# Tuning a minibinder against a Rhodospirillales lipoprotein domain

An isoleucine on one of the target's strands offers a hydrophobic foothold in a site otherwise rich in charged side chains. The target is an ABC-type transport auxiliary lipoprotein component domain-containing protein from Rhodospirillales, and its partner here is an 86-residue minibinder. Every structure and outcome below comes from computation, and none from an assay.

Target sequence: MRRAVQGGDDDAQSLRPDPKNTFAPGPAVNWQLVVEEPLASRALDTDYIALMPSTTEVKYFDSARWAERAPRMVQTLLVESFENSGRIIAVGRQAVGLRADFNVISELREFQAEYKQGLSANPTVHVRLNAKLIVQPQQVIVASKTFDVEQAVATNKMPEIITAFDDALGKTMKQLVEWVLSQNNPNQGKQL

Starting binder: DDDDDDDDDGRYRVFIRDDDGFRDSVDYLRYLVETKGARELLVTLRRRRNSDLIRYLEREFDVLQRVPDDDGEYLSIVVRPRDDDD

Backbone model:
């Protein structure tokens, strides 16, 4: 909704949520993780910021954009969030010279401001991400979980909408990182 | 040649989007197998909208895994092309 972005935000054209920095303490893992770029529908595979004026319609804010395509941006933030956990050293977008022990694959299913009570009301930001953990080299899915966070927006203004995206995505990434780091490598236990 | 992207040894991840039709999805999967040499496909799809594609995958491929999402909306299915189907 164009009027939802009239906050006079000069830098709103290029937005980058923060990676998550606050994690529960826990033991470090010793396996290597690759975080693949999330898959997404065409509606979310864009650097435009999505909004839904109804349950069946997707539109985009005019005055603001993500710094890059949303799936790529989320991948970058997830890698940084894993690093910030302090519990894993070997994480990246691609295995570096070696096959990873796990790949986390994901689907970015919701990533929009939703105007459930009409465009005159404040929206709710909805982030839904499904993640699967694939053990290598067998290429077997060993765990799957959906993370689904809704964050109310205090006022229908772009700075508040951006804050809600940052909060919702941060909660999503925290839950995902902690879930992945709680998994055991089924090939681990060989001390060779 | 090795400009691809997703997988370095014939393994592909495919997300079937809501606006992908059955025929277009089949054509893309066949392209991956026949042209790109895909040895395995992980296909994620919305279950209710893709019953025909699920049946196609189950009939034309060896199914290695079926993993429904915890919300029941999506299915991830891992398949391998059959040699005798070619």
């Amino acid at each position: 909704m164009r009027r939802a972005v009239q906050g006079g935000d000069d830098d709103a054209q290029s937005l980058r949520p923060d990676p998550k920095n606050t994690f529960a303490p826990g033991p470090a893992v010793n396996w290597q993780l690759v975080v693949e770029e999330p898959l997404a529908s065409r509606a979310l595979d864009t650097d435009y910021i999505a909004l839904m004026p109804s349950t069946t319609e997707v539109k985009y804010f005019d005055s603001a954009r993500w710094a890059e395509r949303a799936p790529r941006m989320v991948q970058t933030l997830l890698v940084e969030s894993f690093e910030n956990s302090g519990r894993i050293i070997a994480v990246g977008r691609q295995a570096v010279g070696l096959r990873a022990d796990f790949n986390v694959i994901s689907e970015l299913r919701e990533f929009q401001a939703e105007y459930k009570q009409g465009l005159s009301a404040n929206p709710t930001v909805h982030v839904r991400l499904n993640a699967k953990l694939i053990v290598q080299p067998q290429q077997v899915i060993v765990a799957s979980k959906t993370f689904d966070v809704e964050q109310a927006v205090a006022t229908n203004k772009m700075p508040e909408i951006i804050t809600a995206f940052d909060d919702a995505l941060g909660k999503t990434m925290k839950q995902l990182v902690e879930w992945v780091l709680s998994q055991n490598n089924p090939n681990q236990g060989k001390q060779l | 040649d090795d400009d691809d992207d997703d997988d370095d040894d014939g393994r592909y991840r495919v997300f079937i989007r809501d606006d992908d039709g059955f025929r277009d999805s089949v054509d893309y999967l066949r392209y991956l197998v026949e042209t790109k040499g895909a040895r395995e496909l992980l296909v994620t799809l919305r279950r209710r909208r893709n019953s025909d594609l699920i049946r196609y995958l189950e009939r034309e491929f060896d199914v290695l895994q079926r993993v429904p999402d915890d919300d029941g909306e999506y299915l991830s299915i891992v398949v391998r092309p059959r040699d005798d189907d070619d």

Each variant is built on, and compared with, the incumbent, meaning the best design so far. Target residues are always identified as the target's; all others belong to the binder.

## 1. Val67Met/Asp70Asn

Val67, in strand 3, rests on target Ile141. Loop residue Asp70 lies against target Lys145 and Thr146, hydrogen bonding to the latter. Does Val67Met/Asp70Asn weaken or strengthen the binder's grip?

Result: It weakens the predicted grip. The binder cannot be placed reliably, so a longer side chain at 67 and a lost charge at 70 both remain suspects.

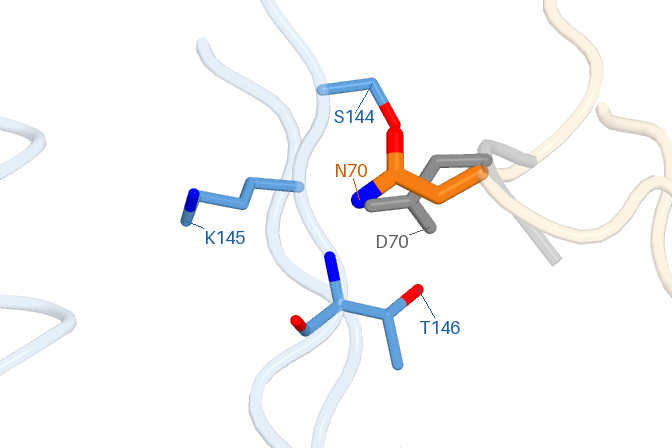
Asp70Asn laid onto the earlier pose near target Ser144, Lys145 and Thr146, with the old side chain gray, the new one orange and target residues blue. These views use one predicted model apiece and draw its polar contacts as dashes; a bond that most other predictions lack is treated as absent in the text.

## 2. Val67Leu/Ser76Asn

Val67 touches target Ile141, while Ser76, in strand 4, hydrogen bonds to target Lys132. Does Val67Leu/Ser76Asn compromise recognition of the target?

Result: Yes, predicted recognition suffers. No dependable arrangement emerges, but both replacements are larger and may crowd the interface.

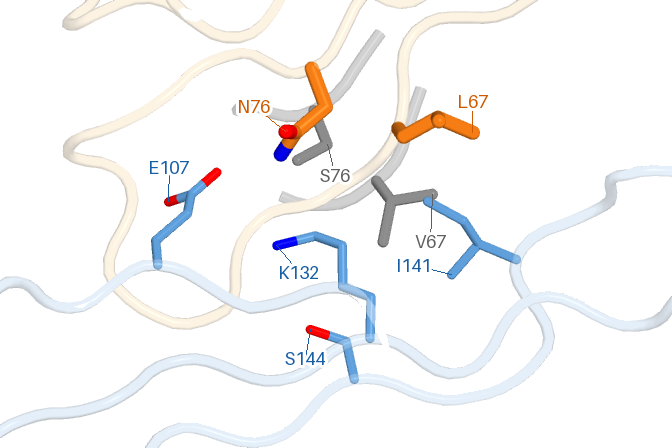
Ser76Asn and Val67Leu with target Glu107, Lys132, Ile141 and Ser144.

## 3. Asp8Ile/Phe15Val

Loop residue Asp8 has no lasting target contact. Phe15, in strand 1, presses against target Leu39, Ala40 and Glu107. Can you say whether Asp8Ile/Phe15Val raises binding?

Result: It does, by a large predicted margin, and this variant becomes the incumbent. Ile8 makes a backbone hydrogen bond to target Gln139, and Val15 only grazes target Leu39 and Glu107. Elsewhere, Asp69 gains a hydrogen bond to target Asn130, while Arg13 stops packing against target Glu36. The smaller valine may let the binder's sheet settle better, though this pair alone cannot assign credit.

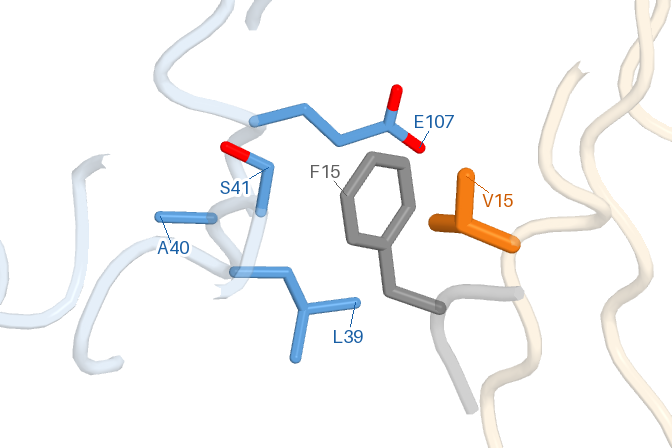
Phe15Val with target Leu39, Ala40, Ser41 and Glu107.

## 4. Arg17Thr/Gln65Trp

Loop residue Arg17 brushes target Arg42. Gln65, in strand 3, lies against target Val140 and Ile141 and hydrogen bonds to the latter's backbone. How would Arg17Thr/Gln65Trp change engagement with the target?

Result: It greatly weakens predicted engagement, leaving the binder's position uncertain. Bulky tryptophan probably cannot reproduce glutamine's bond to the target backbone, though Arg17Thr may contribute.

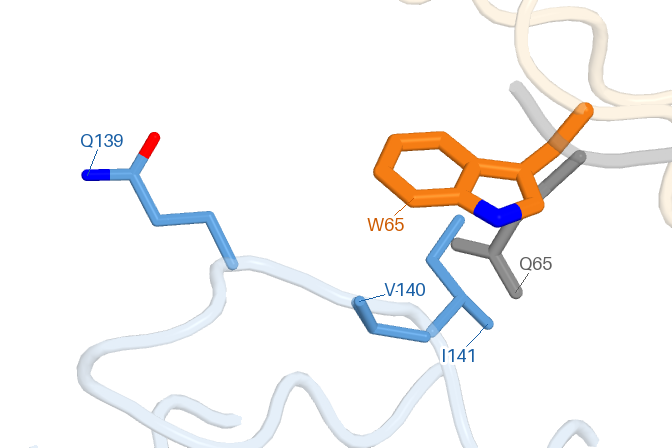
Gln65Trp with target Gln139, Val140 and Ile141.

## 5. Ile8Asp/Tyr28Arg

Ile8 bonds through its backbone to target Gln139; Tyr28, in helix 1, has no regular target partner. Would Ile8Asp/Tyr28Arg strengthen the grip?

Result: No, predicted binding stays roughly where it was, and the incumbent is kept. Asp8 skims target Gln94, Arg28 makes no stable contact, and Arg17 gains a hydrogen bond to the backbone of target Ala40. Since restoring Asp8 appears to cost little, Phe15Val probably supplies most of variant 3's gain.

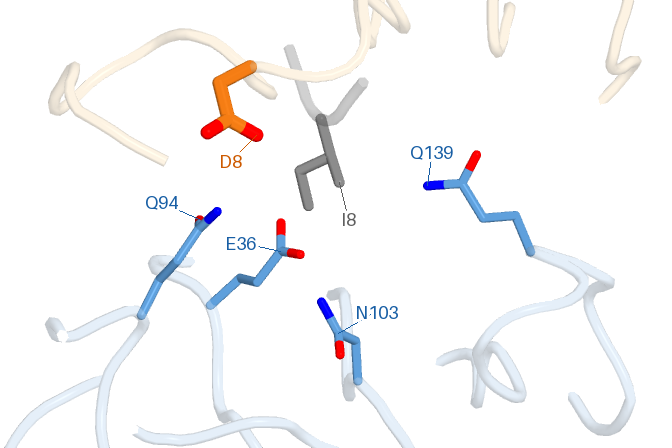
Ile8Asp with target Glu36, Gln94, Asn103 and Gln139.

## 6. Asp1Ser/Asp4Val

Asp1 and Asp4 sit in the acidic N-terminal tail, without persistent target contacts. Does Asp1Ser/Asp4Val loosen or tighten the grip?

Result: It tightens the predicted grip, and both changes carry forward. Neither new residue settles on the target, but Arg17 gains a salt bridge with target Glu107 and a hydrogen bond to the backbone of target Ala40. Reducing the tail's negative charge may help indirectly.

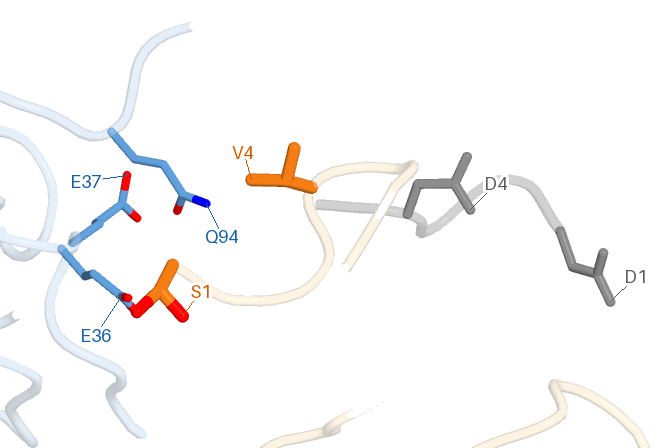
Asp1Ser and Asp4Val, with the old binder laid onto the new pose, and target Glu36, Glu37 and Gln94.

## 7. Ser1Asn/Thr44Gln

Ser1 has no fixed target partner. Thr44, in strand 2, lightly touches target Glu107 and Arg109. Does Ser1Asn/Thr44Gln compromise recognition?

Result: Yes, predicted recognition falls sharply. Asn1 remains unengaged and Gln44 grazes target Lys132, while Arg17 loses its contact with target Ser41 and its salt bridge with target Glu107. The longer side chain at 44 may disturb how the sheet sits.

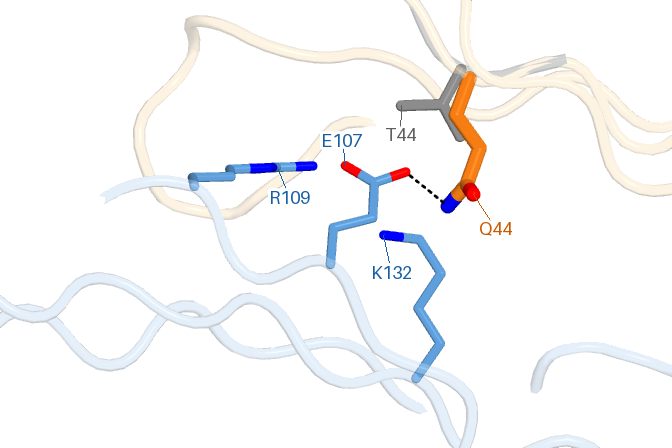
Thr44Gln with target Glu107, Arg109 and Lys132.

## 8. Asp9Tyr/Thr44His

Loop residue Asp9 leans on target Gln139, and Thr44 skims target Glu107 and Arg109. Does Asp9Tyr/Thr44His raise binding?

Result: It doesn't; predicted binding drops steeply, with no trustworthy model of the complex. Either new ring might be too bulky for its place.

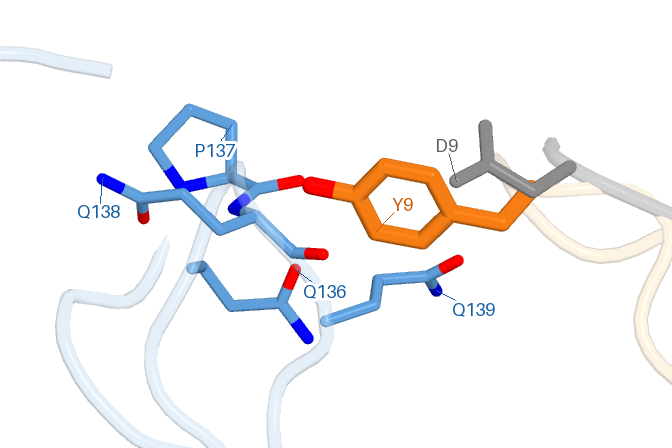
Asp9Tyr laid onto the earlier pose, with target Gln136, Pro137, Gln138 and Gln139.

## 9. Ser1Ala/Asp70Asn

Ser1 lacks a lasting contact. Asp70 meets target Lys145 and hydrogen bonds to both the side chain and backbone of target Thr146. How would Ser1Ala/Asp70Asn change engagement?

Result: Modelled engagement is much weaker. Ala1 stays unengaged, and Asn70 keeps only the backbone bond. Asp69 gains a hydrogen bond to target Thr146 but loses its salt bridge with target Lys132, and Arg17 loses its bond to target Ala40. Together with variant 1, this suggests the loop needs aspartate at 70, although neither variant tests that change alone.

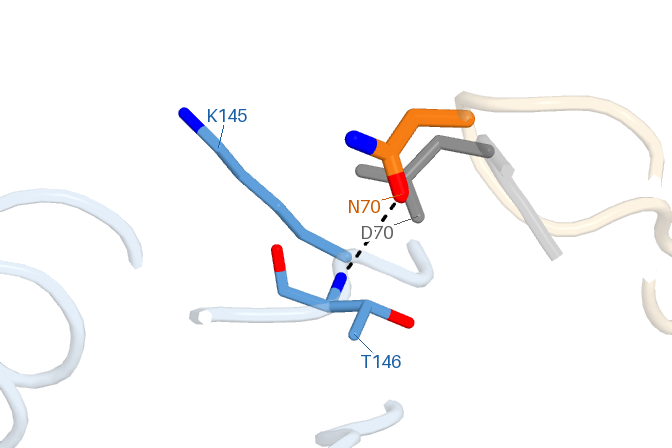
Asp70Asn with target Lys145 and Thr146.

## 10. Gln65Ser/Ser76Thr

Gln65 hydrogen bonds to the backbone of target Ile141, and Ser76 to target Lys132. Would Gln65Ser/Ser76Thr strengthen the grip?

Result: No, the predicted grip is far weaker, and the binder finds no reliable placement. Serine may be too short to reach the target backbone, or threonine's extra methyl may crowd the lysine.

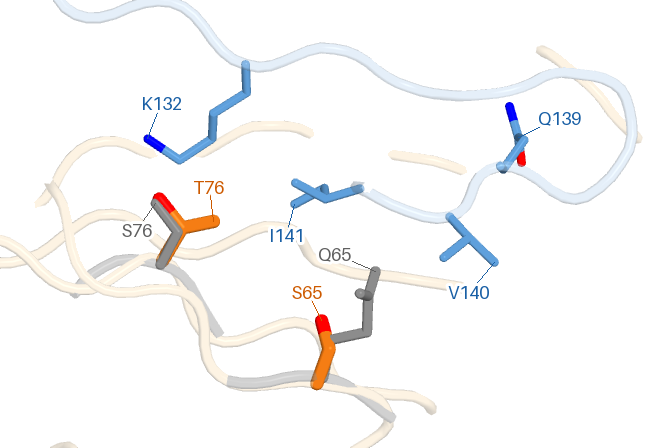
Gln65Ser and Ser76Thr laid onto the earlier pose, with target Lys132, Gln139, Val140 and Ile141.

## 11. Leu42Tyr/Tyr74Leu

Leu42, in strand 2, contacts target Ile141. Tyr74, in strand 4, lies against target Arg109. Does Leu42Tyr/Tyr74Leu weaken or strengthen the binder's hold?

Result: It weakens the predicted hold severely, and the new contacts cannot be read. Aromatic rings pair well with arginine, so losing one at 74 could be costly, as could extra bulk at 42.

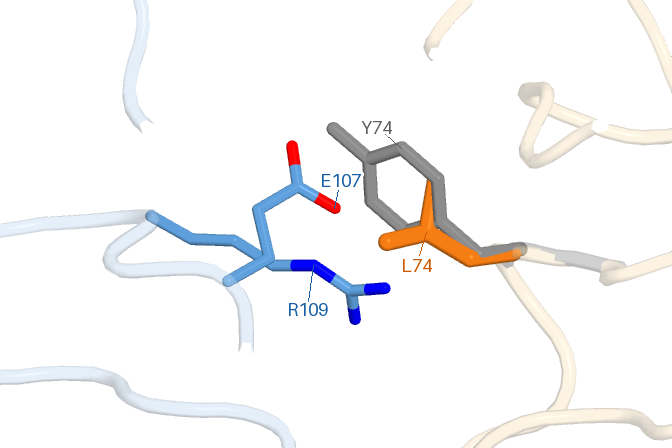
Tyr74Leu laid onto the earlier pose, with target Glu107 and Arg109.

## 12. Val67Ile/Glu73Asn

Val67 sits against target Ile141, and loop residue Glu73 forms a salt bridge with target Arg128. Does Val67Ile/Glu73Asn compromise recognition?

Result: Yes, computed recognition is badly compromised. Ile67 touches target Lys132 as well as target Ile141, but Asn73 has no steady partner. Asp9 leaves target Gln139, and Arg17 gives up target Ala40 and Glu107, ending near the like charge of target Arg42. Lost salt bridges, added bulk at 67 or both may be responsible.

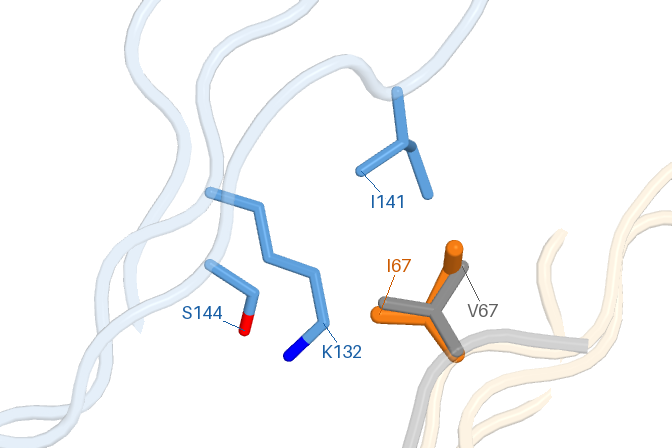
Val67Ile with target Lys132, Ile141 and Ser144.

## 13. Asp9Asn/Tyr74Asp

Asp9 touches target Gln139, and Tyr74 rests on target Arg109. Can you say whether Asp9Asn/Tyr74Asp raises binding?

Result: It doesn't; predicted binding is far lower, and the complex is poorly defined. Aspartate could in principle pair with arginine, but this variant and variant 11 suggest that tyrosine's broad ring matters more.

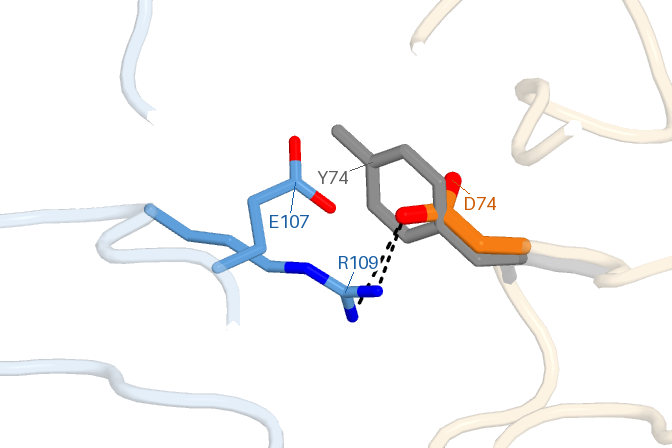
Tyr74Asp with target Glu107 and Arg109.

## 14. Asp9Asn/Val78Ile

Asp9 contacts target Gln139, while Val78, in strand 4, only just reaches target Ile141. How would Asp9Asn/Val78Ile change engagement?

Result: It strengthens predicted engagement, giving a new incumbent. Asn9 adds a hydrogen bond to target Gln139, and Ile78 nestles against target Ile141. Amide pairing and fuller hydrophobic packing may together outweigh the contacts lost: Arg17 with target Glu107, Leu42 with target Ile141, and Gln65 with target Val140. Because Asp9Asn is tolerated here, Tyr74Asp is the likelier cause of variant 13's drop.

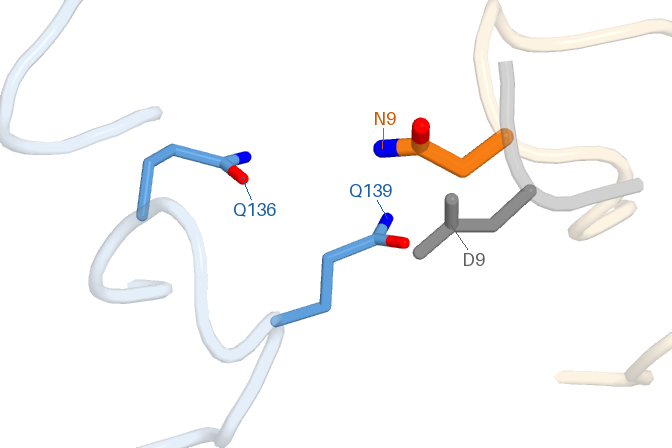
Asp9Asn with target Gln136 and Gln139.

## 15. Glu40Leu/Thr44Ile

In strand 2, Glu40 has no consistent target contact, and Thr44 brushes target Glu107 and Arg109. Would Glu40Leu/Thr44Ile strengthen the grip?

Result: No, the predicted grip weakens, and the binder shifts. Leu40 and Tyr12 meet target Gln139, Ile44 grazes target Leu39, Glu107 and Arg109, and Val14 and Ile16 reach target Ile105 and Leu39, respectively. Meanwhile, target Gln139 loses its packing with Asn9 and its backbone bond with Arg11, and Arg13 leaves target Leu39. The new hydrophobic contacts apparently do not repay those displaced.

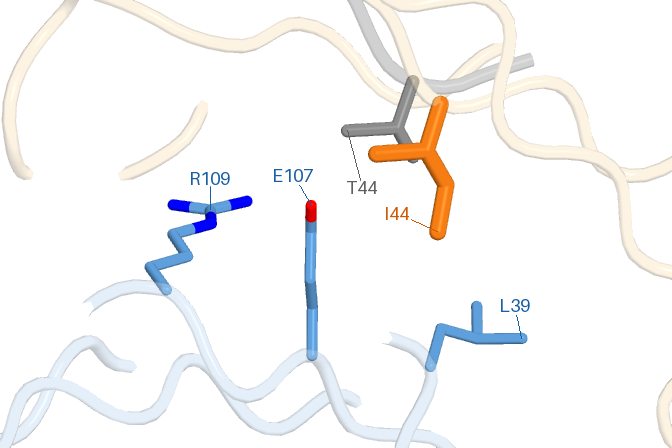
Thr44Ile with target Leu39, Glu107 and Arg109.

## 16. Arg13Ala/Asp69Glu

Arg13, in strand 1, forms a salt bridge with target Glu36, touches target Leu39 and Ile105, and bonds to the backbone of target Ser106. Loop residue Asp69 pairs with target Arg109 and Lys132 and hydrogen bonds to target Asn130. Does Arg13Ala/Asp69Glu weaken or strengthen the grip?

Result: It greatly weakens the predicted grip, with no credible placement. Alanine cannot supply arginine's charge or reach, and glutamate may overshoot aspartate's partners; their separate costs are unknown.

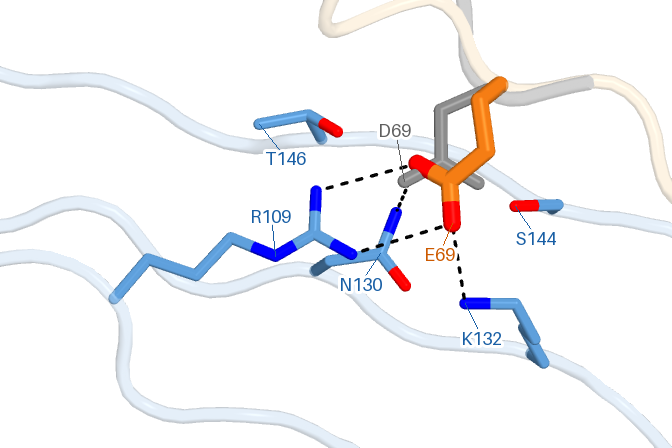
Asp69Glu with target Arg109, Asn130, Lys132, Ser144 and Thr146.

## 17. Thr35Val/Asp85Asn

Neither Thr35, in helix 1, nor Asp85, in the C-terminal tail, keeps contact with the target. Does Thr35Val/Asp85Asn compromise recognition?

Result: No, predicted recognition is essentially unaffected, and the incumbent stays. Both replacements also remain out of steady contact, which probably explains the flat outcome.

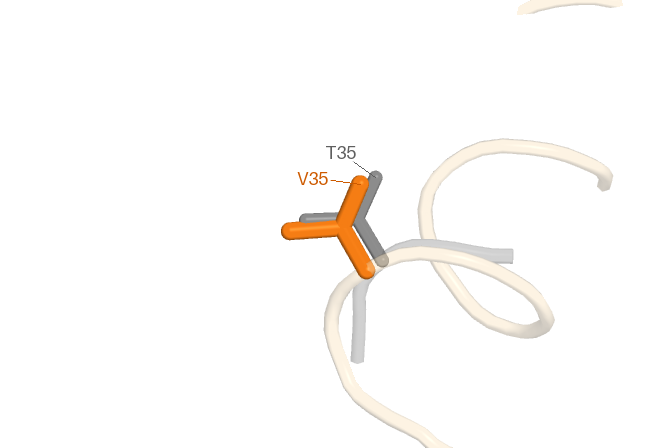
Thr35Val, with no target residue close enough to be drawn.

## The final design

Variant 14 is the best overall, with a confidently modelled interface and far better predicted binding than the start. It carries Asp1Ser/Asp4Val/Asp8Ile/Asp9Asn/Phe15Val/Val78Ile.

Final binder: SDDVDDDINGRYRVVIRDDDGFRDSVDYLRYLVETKGARELLVTLRRRRNSDLIRYLEREFDVLQRVPDDDGEYLSIIVRPRDDDD

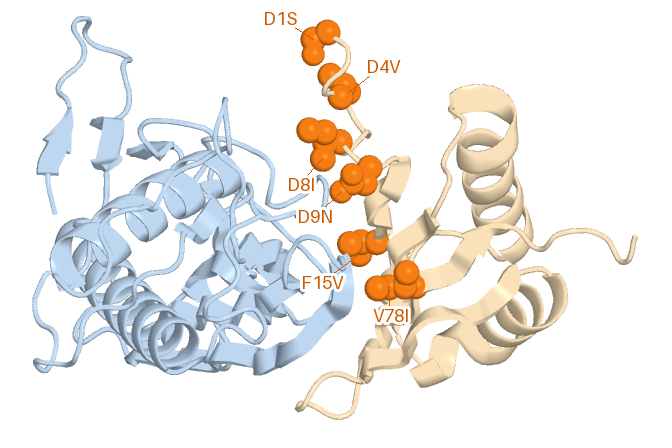
The whole final complex, with the target pale blue, the binder pale orange and side chains that differ from the start as orange spheres.

## What this target wants from a binder

Because changes come in pairs, preferences at single positions are inferences. Around target Ile141, the predictions favor closely fitted hydrophobic residues, valine at 67 and isoleucine at 78, plus glutamine at 65 to bond with the target backbone. Nearby, target Gln139 suits hydrogen bonding partners such as Asn9 and Arg11.

At the basic patch of target Arg109 and Lys132, they favor short, acidic Asp69 and Asp71, an aromatic ring at 74 and a small hydroxyl at 76, with Asp70 holding target Thr146. Across the site, they favor long, positive Arg13 against target Glu36 and compact Val15 against target Leu39 and Glu107, while Asp19 pairs with target Arg42. A less acidic N-terminal tail also appears helpful.

The predictions argue against enlarging positions 44, 67 or 76, neutralizing Asp70 or Glu73, or replacing Arg13, Gln65, Asp69 or Tyr74. Even conservative swaps there appear in variants with large predicted losses, and added hydrophobic contact seems a poor trade when it displaces established interactions.